# Design review: a nanobody against a DUF2794 domain-containing protein

Target, a DUF2794 domain-containing protein: MSNVTPFPSQSAQGAKGPVGQTGFDRLELQRIMDLYGRMVAAGHWRDYAIDLGREAAIFSAFRRSAERPEFRIEKRPSLRHRQGMWALIGEAGHVLKRGAELQGILAPVERRLLKIVGD

Starting nanobody, numbered sequentially rather than by an antibody scheme: QVQLQESGGGLVQPGGSLRLSCAASGFTVRESVMSWVRQAPGEGREWVSVIAPNSDLTYYVDSVKGRFTIARDNVKNTLYLLMDSLKSDDTAVYYCAKQNKDHGVARRNYWGQGTQVTVSS

Every structure and binding verdict here comes from computation, not from experiment.

## 1. Positions 35 and 106

The first mutant changes binder serine 35 to phenylalanine in CDR1 and alanine 106 to tryptophan in CDR3. The starting design, which serves as the baseline, has no reliable placement on the target, so neither old residue has assignable partners.

The predicted effect is negative. Aromatic rings offer plenty of surface to bury, but adding them here yields no dependable interface.

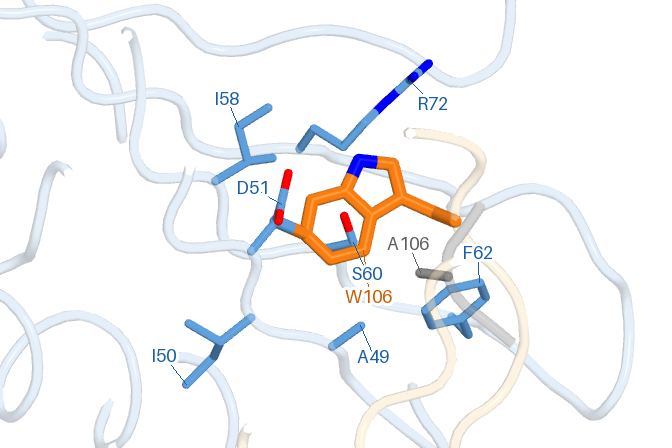
Alanine 106 to tryptophan near target Ala49, Asp51 and Phe62, with the old side chain gray, the new one orange and target residues blue. Dashes in these pictures mark polar contacts in a single prediction; some don't hold up in repeat predictions, and the text doesn't count them.

## 2. Position 102

In CDR3, the change is aspartate 102 to tyrosine, trading a negative charge with unknown partners for a polar aromatic ring.

This mutant underperforms in silico. Its docking remains uncertain, so contacts cannot explain the decline.

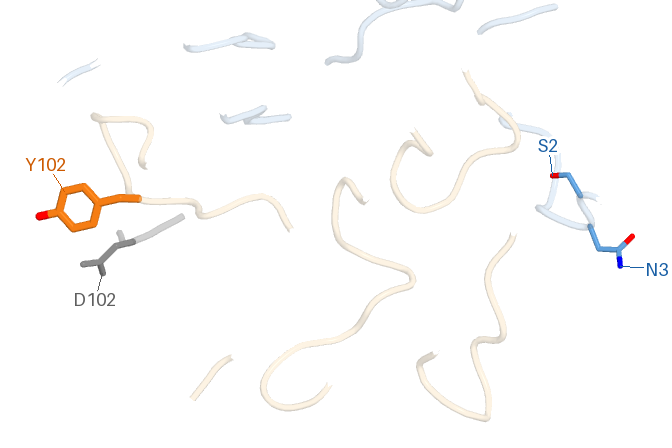
Aspartate 102 to tyrosine, with target Ser2 and Asn3.

## 3. Positions 57 and 100

This mutant combines leucine 57 to phenylalanine in CDR2 with asparagine 100 to isoleucine in CDR3. Neither old residue has established contacts.

The pair is expected to hurt. Extra hydrophobic surface again fails to settle the nanobody onto a site.

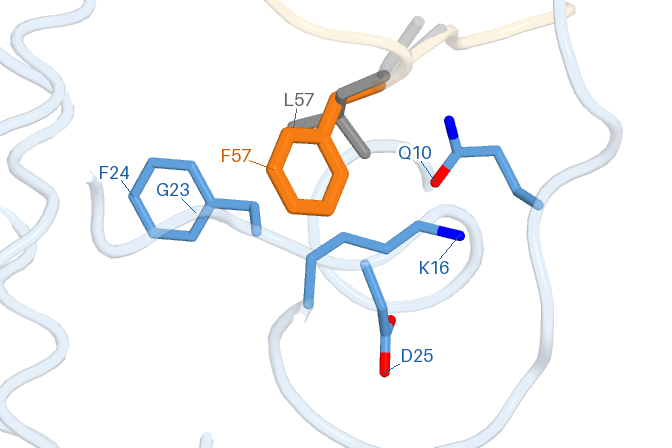
Leucine 57 to phenylalanine near target Phe24 and Asp25, with the old binder overlaid on the new pose.

## 4. Position 106

Changing alanine 106 to serine adds a hydroxyl to a small CDR3 side chain whose surroundings are unresolved.

The mutant underperforms the baseline in silico and has no trustworthy pose. Burying an unpaired hydroxyl can be costly, but nothing shows whether that happens here.

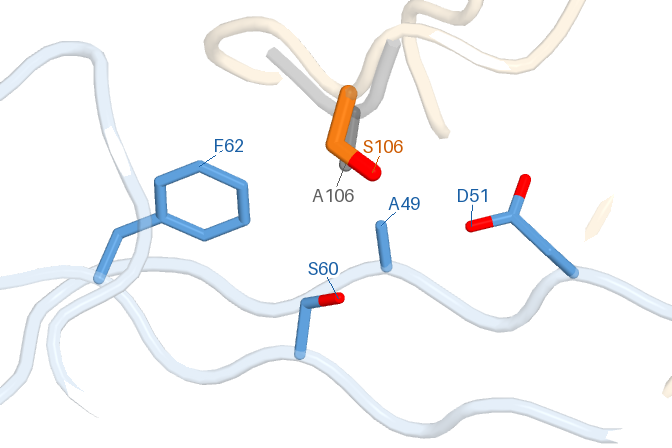
Alanine 106 to serine, with target Ala49, Asp51, Ser60 and Phe62.

## 5. Positions 35 and 53

The changes are serine 35 to arginine in CDR1 and proline 53 to methionine in CDR2, both at sites without defined partners. One adds a long, positive side chain, and the other releases a backbone constraint.

Their predicted effect is negative. With the complex still unsettled, the cause is unknown.

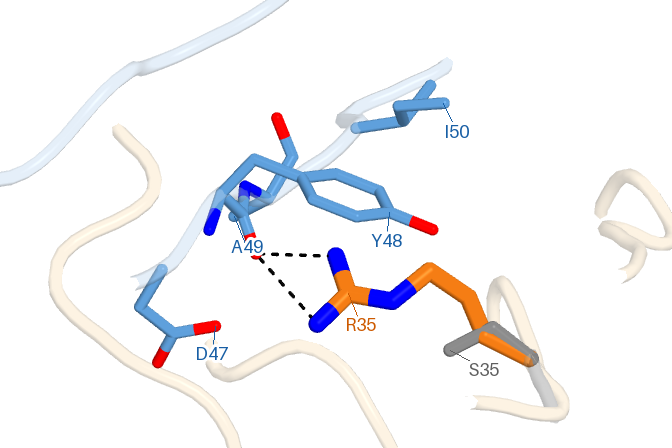
Serine 35 to arginine near target Asp47 and Tyr48, with the old binder overlaid on the new pose.

## 6. Position 53

Here the only change is proline 53 to asparagine, replacing a rigid CDR2 ring of unknown role with a polar amide.

The predicted effect is roughly neutral, and the baseline keeps proline. Since neither design docks convincingly, the tie says little about what a formed interface would tolerate.

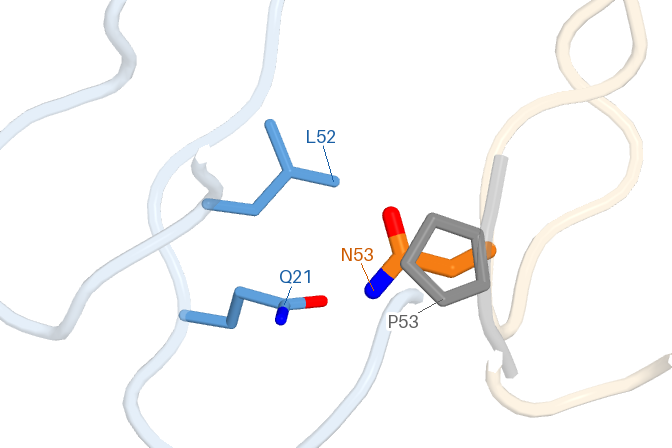
Proline 53 to asparagine, with target Gln21 and Leu52.

## 7. Position 101

Changing lysine 101 to serine shortens a CDR3 side chain and removes its positive charge. The lysine has no identifiable target partner.

The change is expected to hurt. No credible binding geometry emerges to show whether length or charge matters.

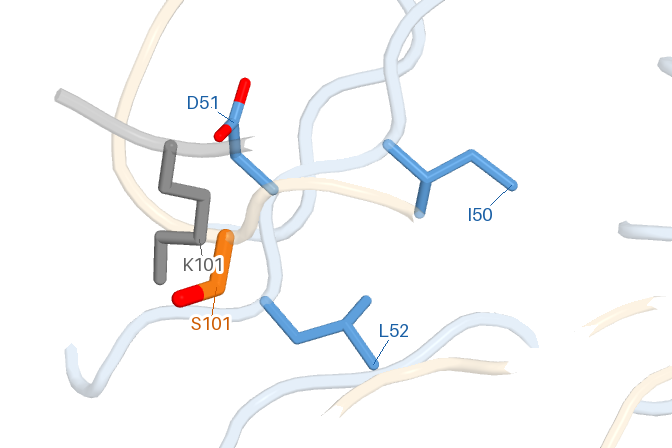
Lysine 101 to serine near target Ile50, Asp51 and Leu52, with the old binder overlaid on the new pose.

## 8. Positions 35 and 57

This mutant pairs serine 35 to histidine in CDR1 with leucine 57 to asparagine in CDR2, again without baseline contacts to compare.

In silico, it underperforms. Both new side chains can form hydrogen bonds, but the placement is too uncertain to identify any.

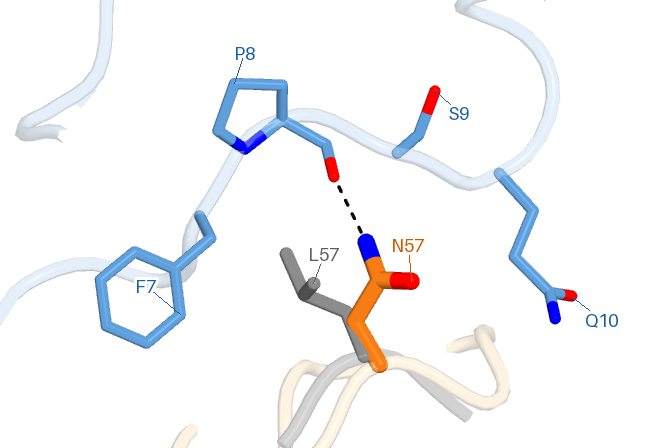
Leucine 57 to asparagine near target Phe7, Pro8 and Gln10, with the old binder overlaid on the new pose.

## 9. Position 99

In CDR3, glutamine 99 to methionine keeps a similar reach while removing an amide whose partners are undetermined.

The predicted effect is negative, and the starting design remains the baseline. Lost hydrogen bonding is a possible reason, though the mutant offers no reliable structure to check.

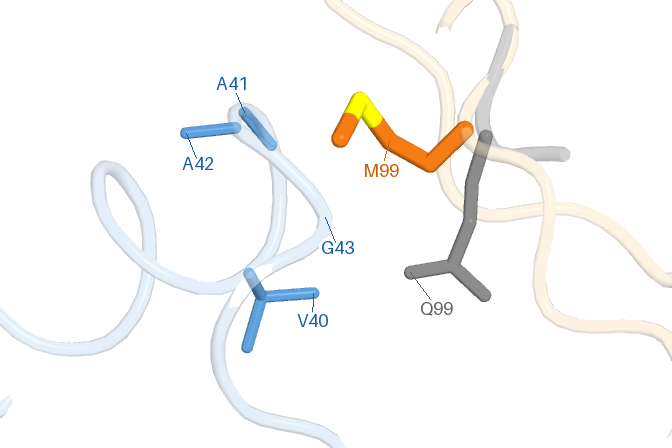
Glutamine 99 to methionine near target Val40 and Ala41, with the old binder overlaid on the new pose.

## 10. Positions 105 and 107

Both changes lie in CDR3: valine 105 to glycine and arginine 107 to valine. Neither old side chain can be placed against the target with confidence.

This mutant outperforms the baseline by a wide margin in silico, and both changes are carried forward. A defined complex now appears. Binder Val107 rests against target Asp47 and Phe62, and its backbone hydrogen bonds to that of target Ser65. Binder Gly105 only grazes target Glu67 and Arg68.

Glycine may let CDR3 turn beside this target loop, while a compact valine may fit where arginine cannot. Because the changes arrive together, neither earns the credit alone.

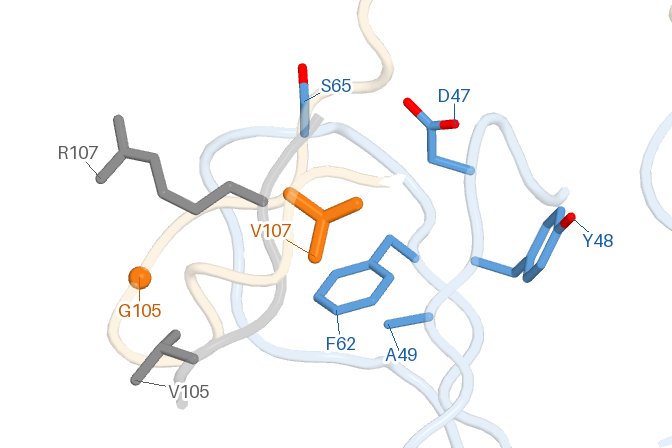
Arginine 107 to valine and valine 105 to glycine, with target Asp47, Phe62 and Ser65 and the old binder overlaid on the new pose.

## 11. Positions 35 and 105

The changes are serine 35 to glutamate in CDR1 and glycine 105 to asparagine in CDR3. In the baseline, the serine brushes target Tyr48, and the glycine lies at the edge of target Glu67 and Arg68.

The predicted effect is strongly negative, so neither change is kept. The defined pose disappears. Glutamate may bury an unpaired charge, or asparagine may restrict a turn that needs glycine. Light contact need not mean that a position has room to spare.

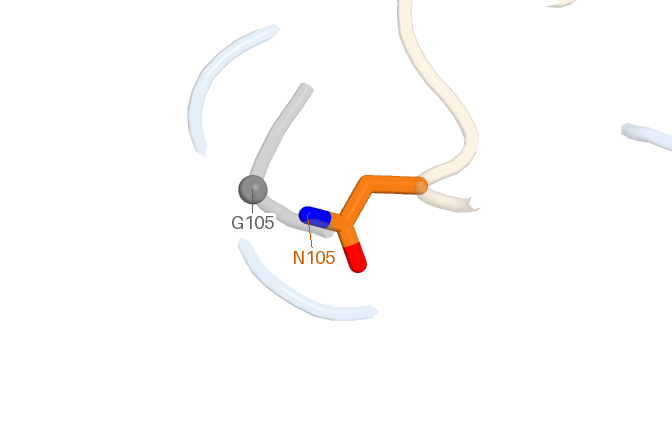
Glycine 105 to asparagine, with the mutant overlaid on the baseline pose and no target residue close enough to draw.

## 12. Positions 50 and 108

This mutant changes valine 50 to aspartate in CDR2 and arginine 108 to isoleucine in CDR3. The valine makes slight contact with target Met33 and Tyr48, as does the arginine with target Asp47 and Ser65.

The combination is expected to hurt badly and is dropped. The nanobody no longer docks reliably. A carboxylate probably suits the methionine and aromatic ring poorly, and removing arginine may cost attraction to target Asp47. Either could account for the loss.

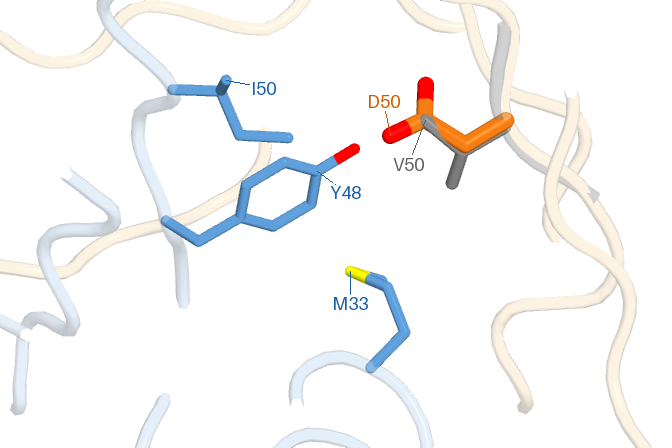
Valine 50 to aspartate near target Met33, Tyr48 and Ile50, with the mutant overlaid on the baseline pose.

## 13. Positions 59 and 107

Here tyrosine 59 to glutamine in CDR2 accompanies valine 107 to leucine in CDR3. The tyrosine lies across Leu29, Gln30 and Met33 of the target helix and hydrogen bonds to its Asp34. The valine meets target Asp47 and Phe62, with a backbone bond to target Ser65.

In silico, the mutant underperforms severely, and the baseline stands. No dependable contacts remain. Glutamine likely cannot replace the ring's broad cover of the helix, while the longer leucine may displace CDR3. Their effects cannot be separated.

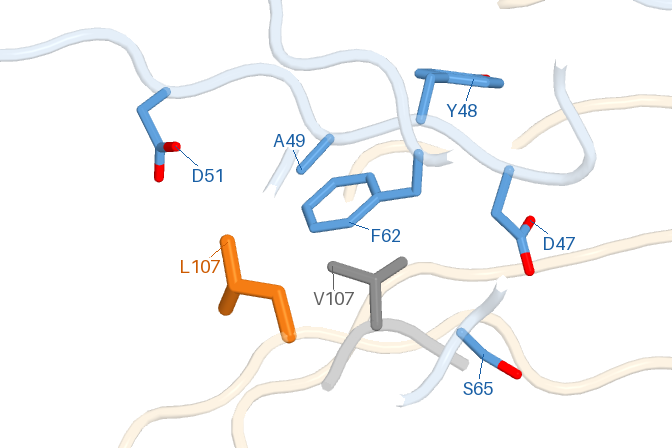
Valine 107 to leucine near target Asp47, Phe62 and Ser65, with the mutant overlaid on the baseline pose.

## 14. Position 109

The single change is asparagine 109 to proline, late in CDR3. The asparagine sits against target Asp47 and hydrogen bonds to it.

The predicted effect is large and negative, so the baseline is unchanged. The pose becomes uncertain. Proline has no hydrogen bond donor and constrains the backbone, so it plausibly both breaks the link to target Asp47 and distorts the loop.

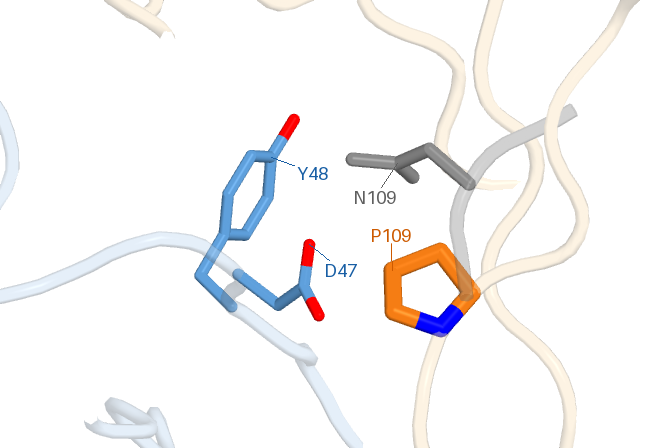
Asparagine 109 to proline, with target Asp47 and Tyr48.

## 15. Positions 55 and 109

This mutant combines serine 55 to aspartate in CDR2 with asparagine 109 to arginine in CDR3. The serine has no consistent target partner, while the asparagine bonds to target Asp47.

The pair is expected to help and joins the baseline. Binder Arg109 forms a salt bridge with target Asp47, lies against target Tyr48 and hydrogen bonds to that residue's backbone. Binder Asp55 only skims target Gly17.

Other contacts shift too. Binder Arg108 gains packing against target Phe62, while binder Val107 loses its own, along with its backbone bond to target Ser65. Binder Pro53 loses its packing against target Leu52. The charge and reach of Arg109 offer the likeliest explanation for the gain, but no mutant isolates that change.

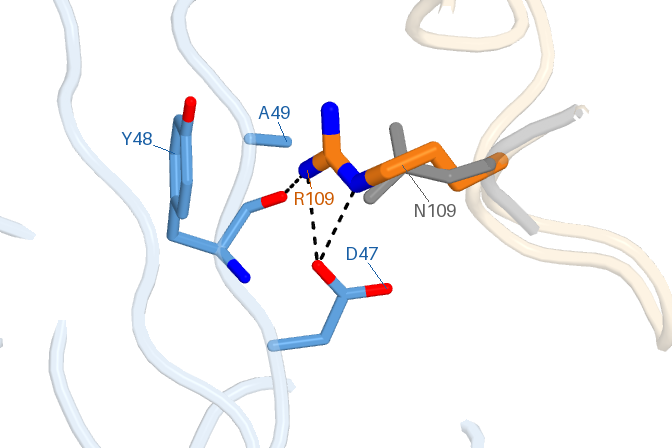
Asparagine 109 to arginine near target Asp47, Tyr48 and Ala49, with the old binder overlaid on the new pose.

## 16. Position 52

In CDR2, the change is alanine 52 to leucine. The binder's alanine makes only glancing contact with the target's Leu52.

The predicted effect is positive, and the change is kept. The new leucine nestles against target Leu29 and Ile50. Binder Pro53 regains its packing against target Leu52, although binder Val33 loses its packing against target Ile50. The larger side chain probably fills a hydrophobic space between helix and strand that alanine leaves open.

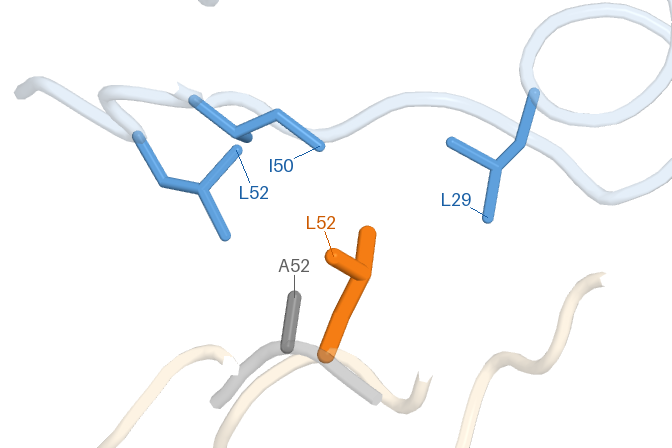
Binder alanine 52 to leucine, with target Leu29, Ile50 and Leu52.

## The resulting design

Mutant 16 is the best design overall, far outperforming the start in silico with a confidently predicted interface. It carries alanine 52 to leucine, serine 55 to aspartate, valine 105 to glycine, arginine 107 to valine and asparagine 109 to arginine.

Final sequence: QVQLQESGGGLVQPGGSLRLSCAASGFTVRESVMSWVRQAPGEGREWVSVILPNDDLTYYVDSVKGRFTIARDNVKNTLYLLMDSLKSDDTAVYYCAKQNKDHGGAVRRYWGQGTQVTVSS

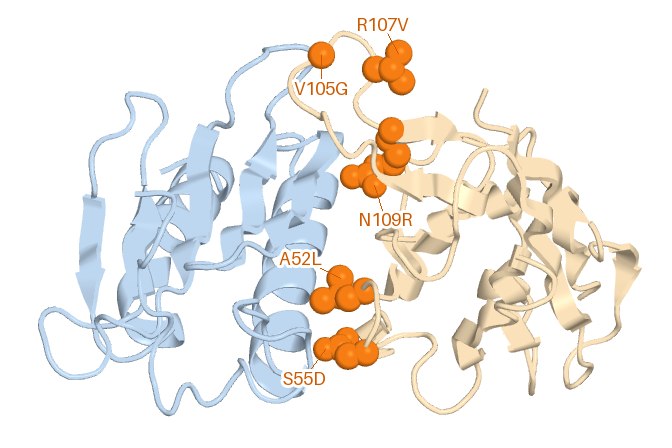
The whole final complex, with the target pale blue, the binder pale orange and side chains that differ from the start as orange spheres.

## What this target wants from a binder

Along the target helix, the predictions favor hydrophobic and aromatic side chains. Binder Leu52, which bridges target Leu29 and Ile50, has the cleanest support because its gain comes from a single change. Binder Leu57 covers target Phe24, Asp25, Arg26 and Leu29, while binder Tyr59 spans the helix and bonds to target Asp34. In the binder framework, Trp47 meets target Tyr36 and Tyr48, and the Tyr60 backbone bonds to target Gln30.

Along the target strand, they favor hydrogen bonding groups and positive charge. Binder Arg109 pairs with target Asp47, and binder Arg108 rests against target Asp47 and Phe62. Binder Gln99 bonds to the backbone of target Ile50, which a methionine side chain would mimic poorly, and binder His103 bonds to target Asp51. Glycine at binder position 105 and valine at 107 are favored as a pair, perhaps for loop shape, since the valine's Phe62 and Ser65 contacts do not persist.

The predictions argue against proline at binder position 109. Less certainly, because the evidence comes from paired changes, they disfavor enlarging binder Ser35, placing an acid at Val50, or replacing Leu57, Tyr59 or Arg108. Binder Asp62 remains near the like charge of target Asp34, a possible but untested liability. Overall, the favored binder puts nonpolar bulk between helix and strand, offers hydrogen bonds along the strand, and meets target Asp47 with arginine.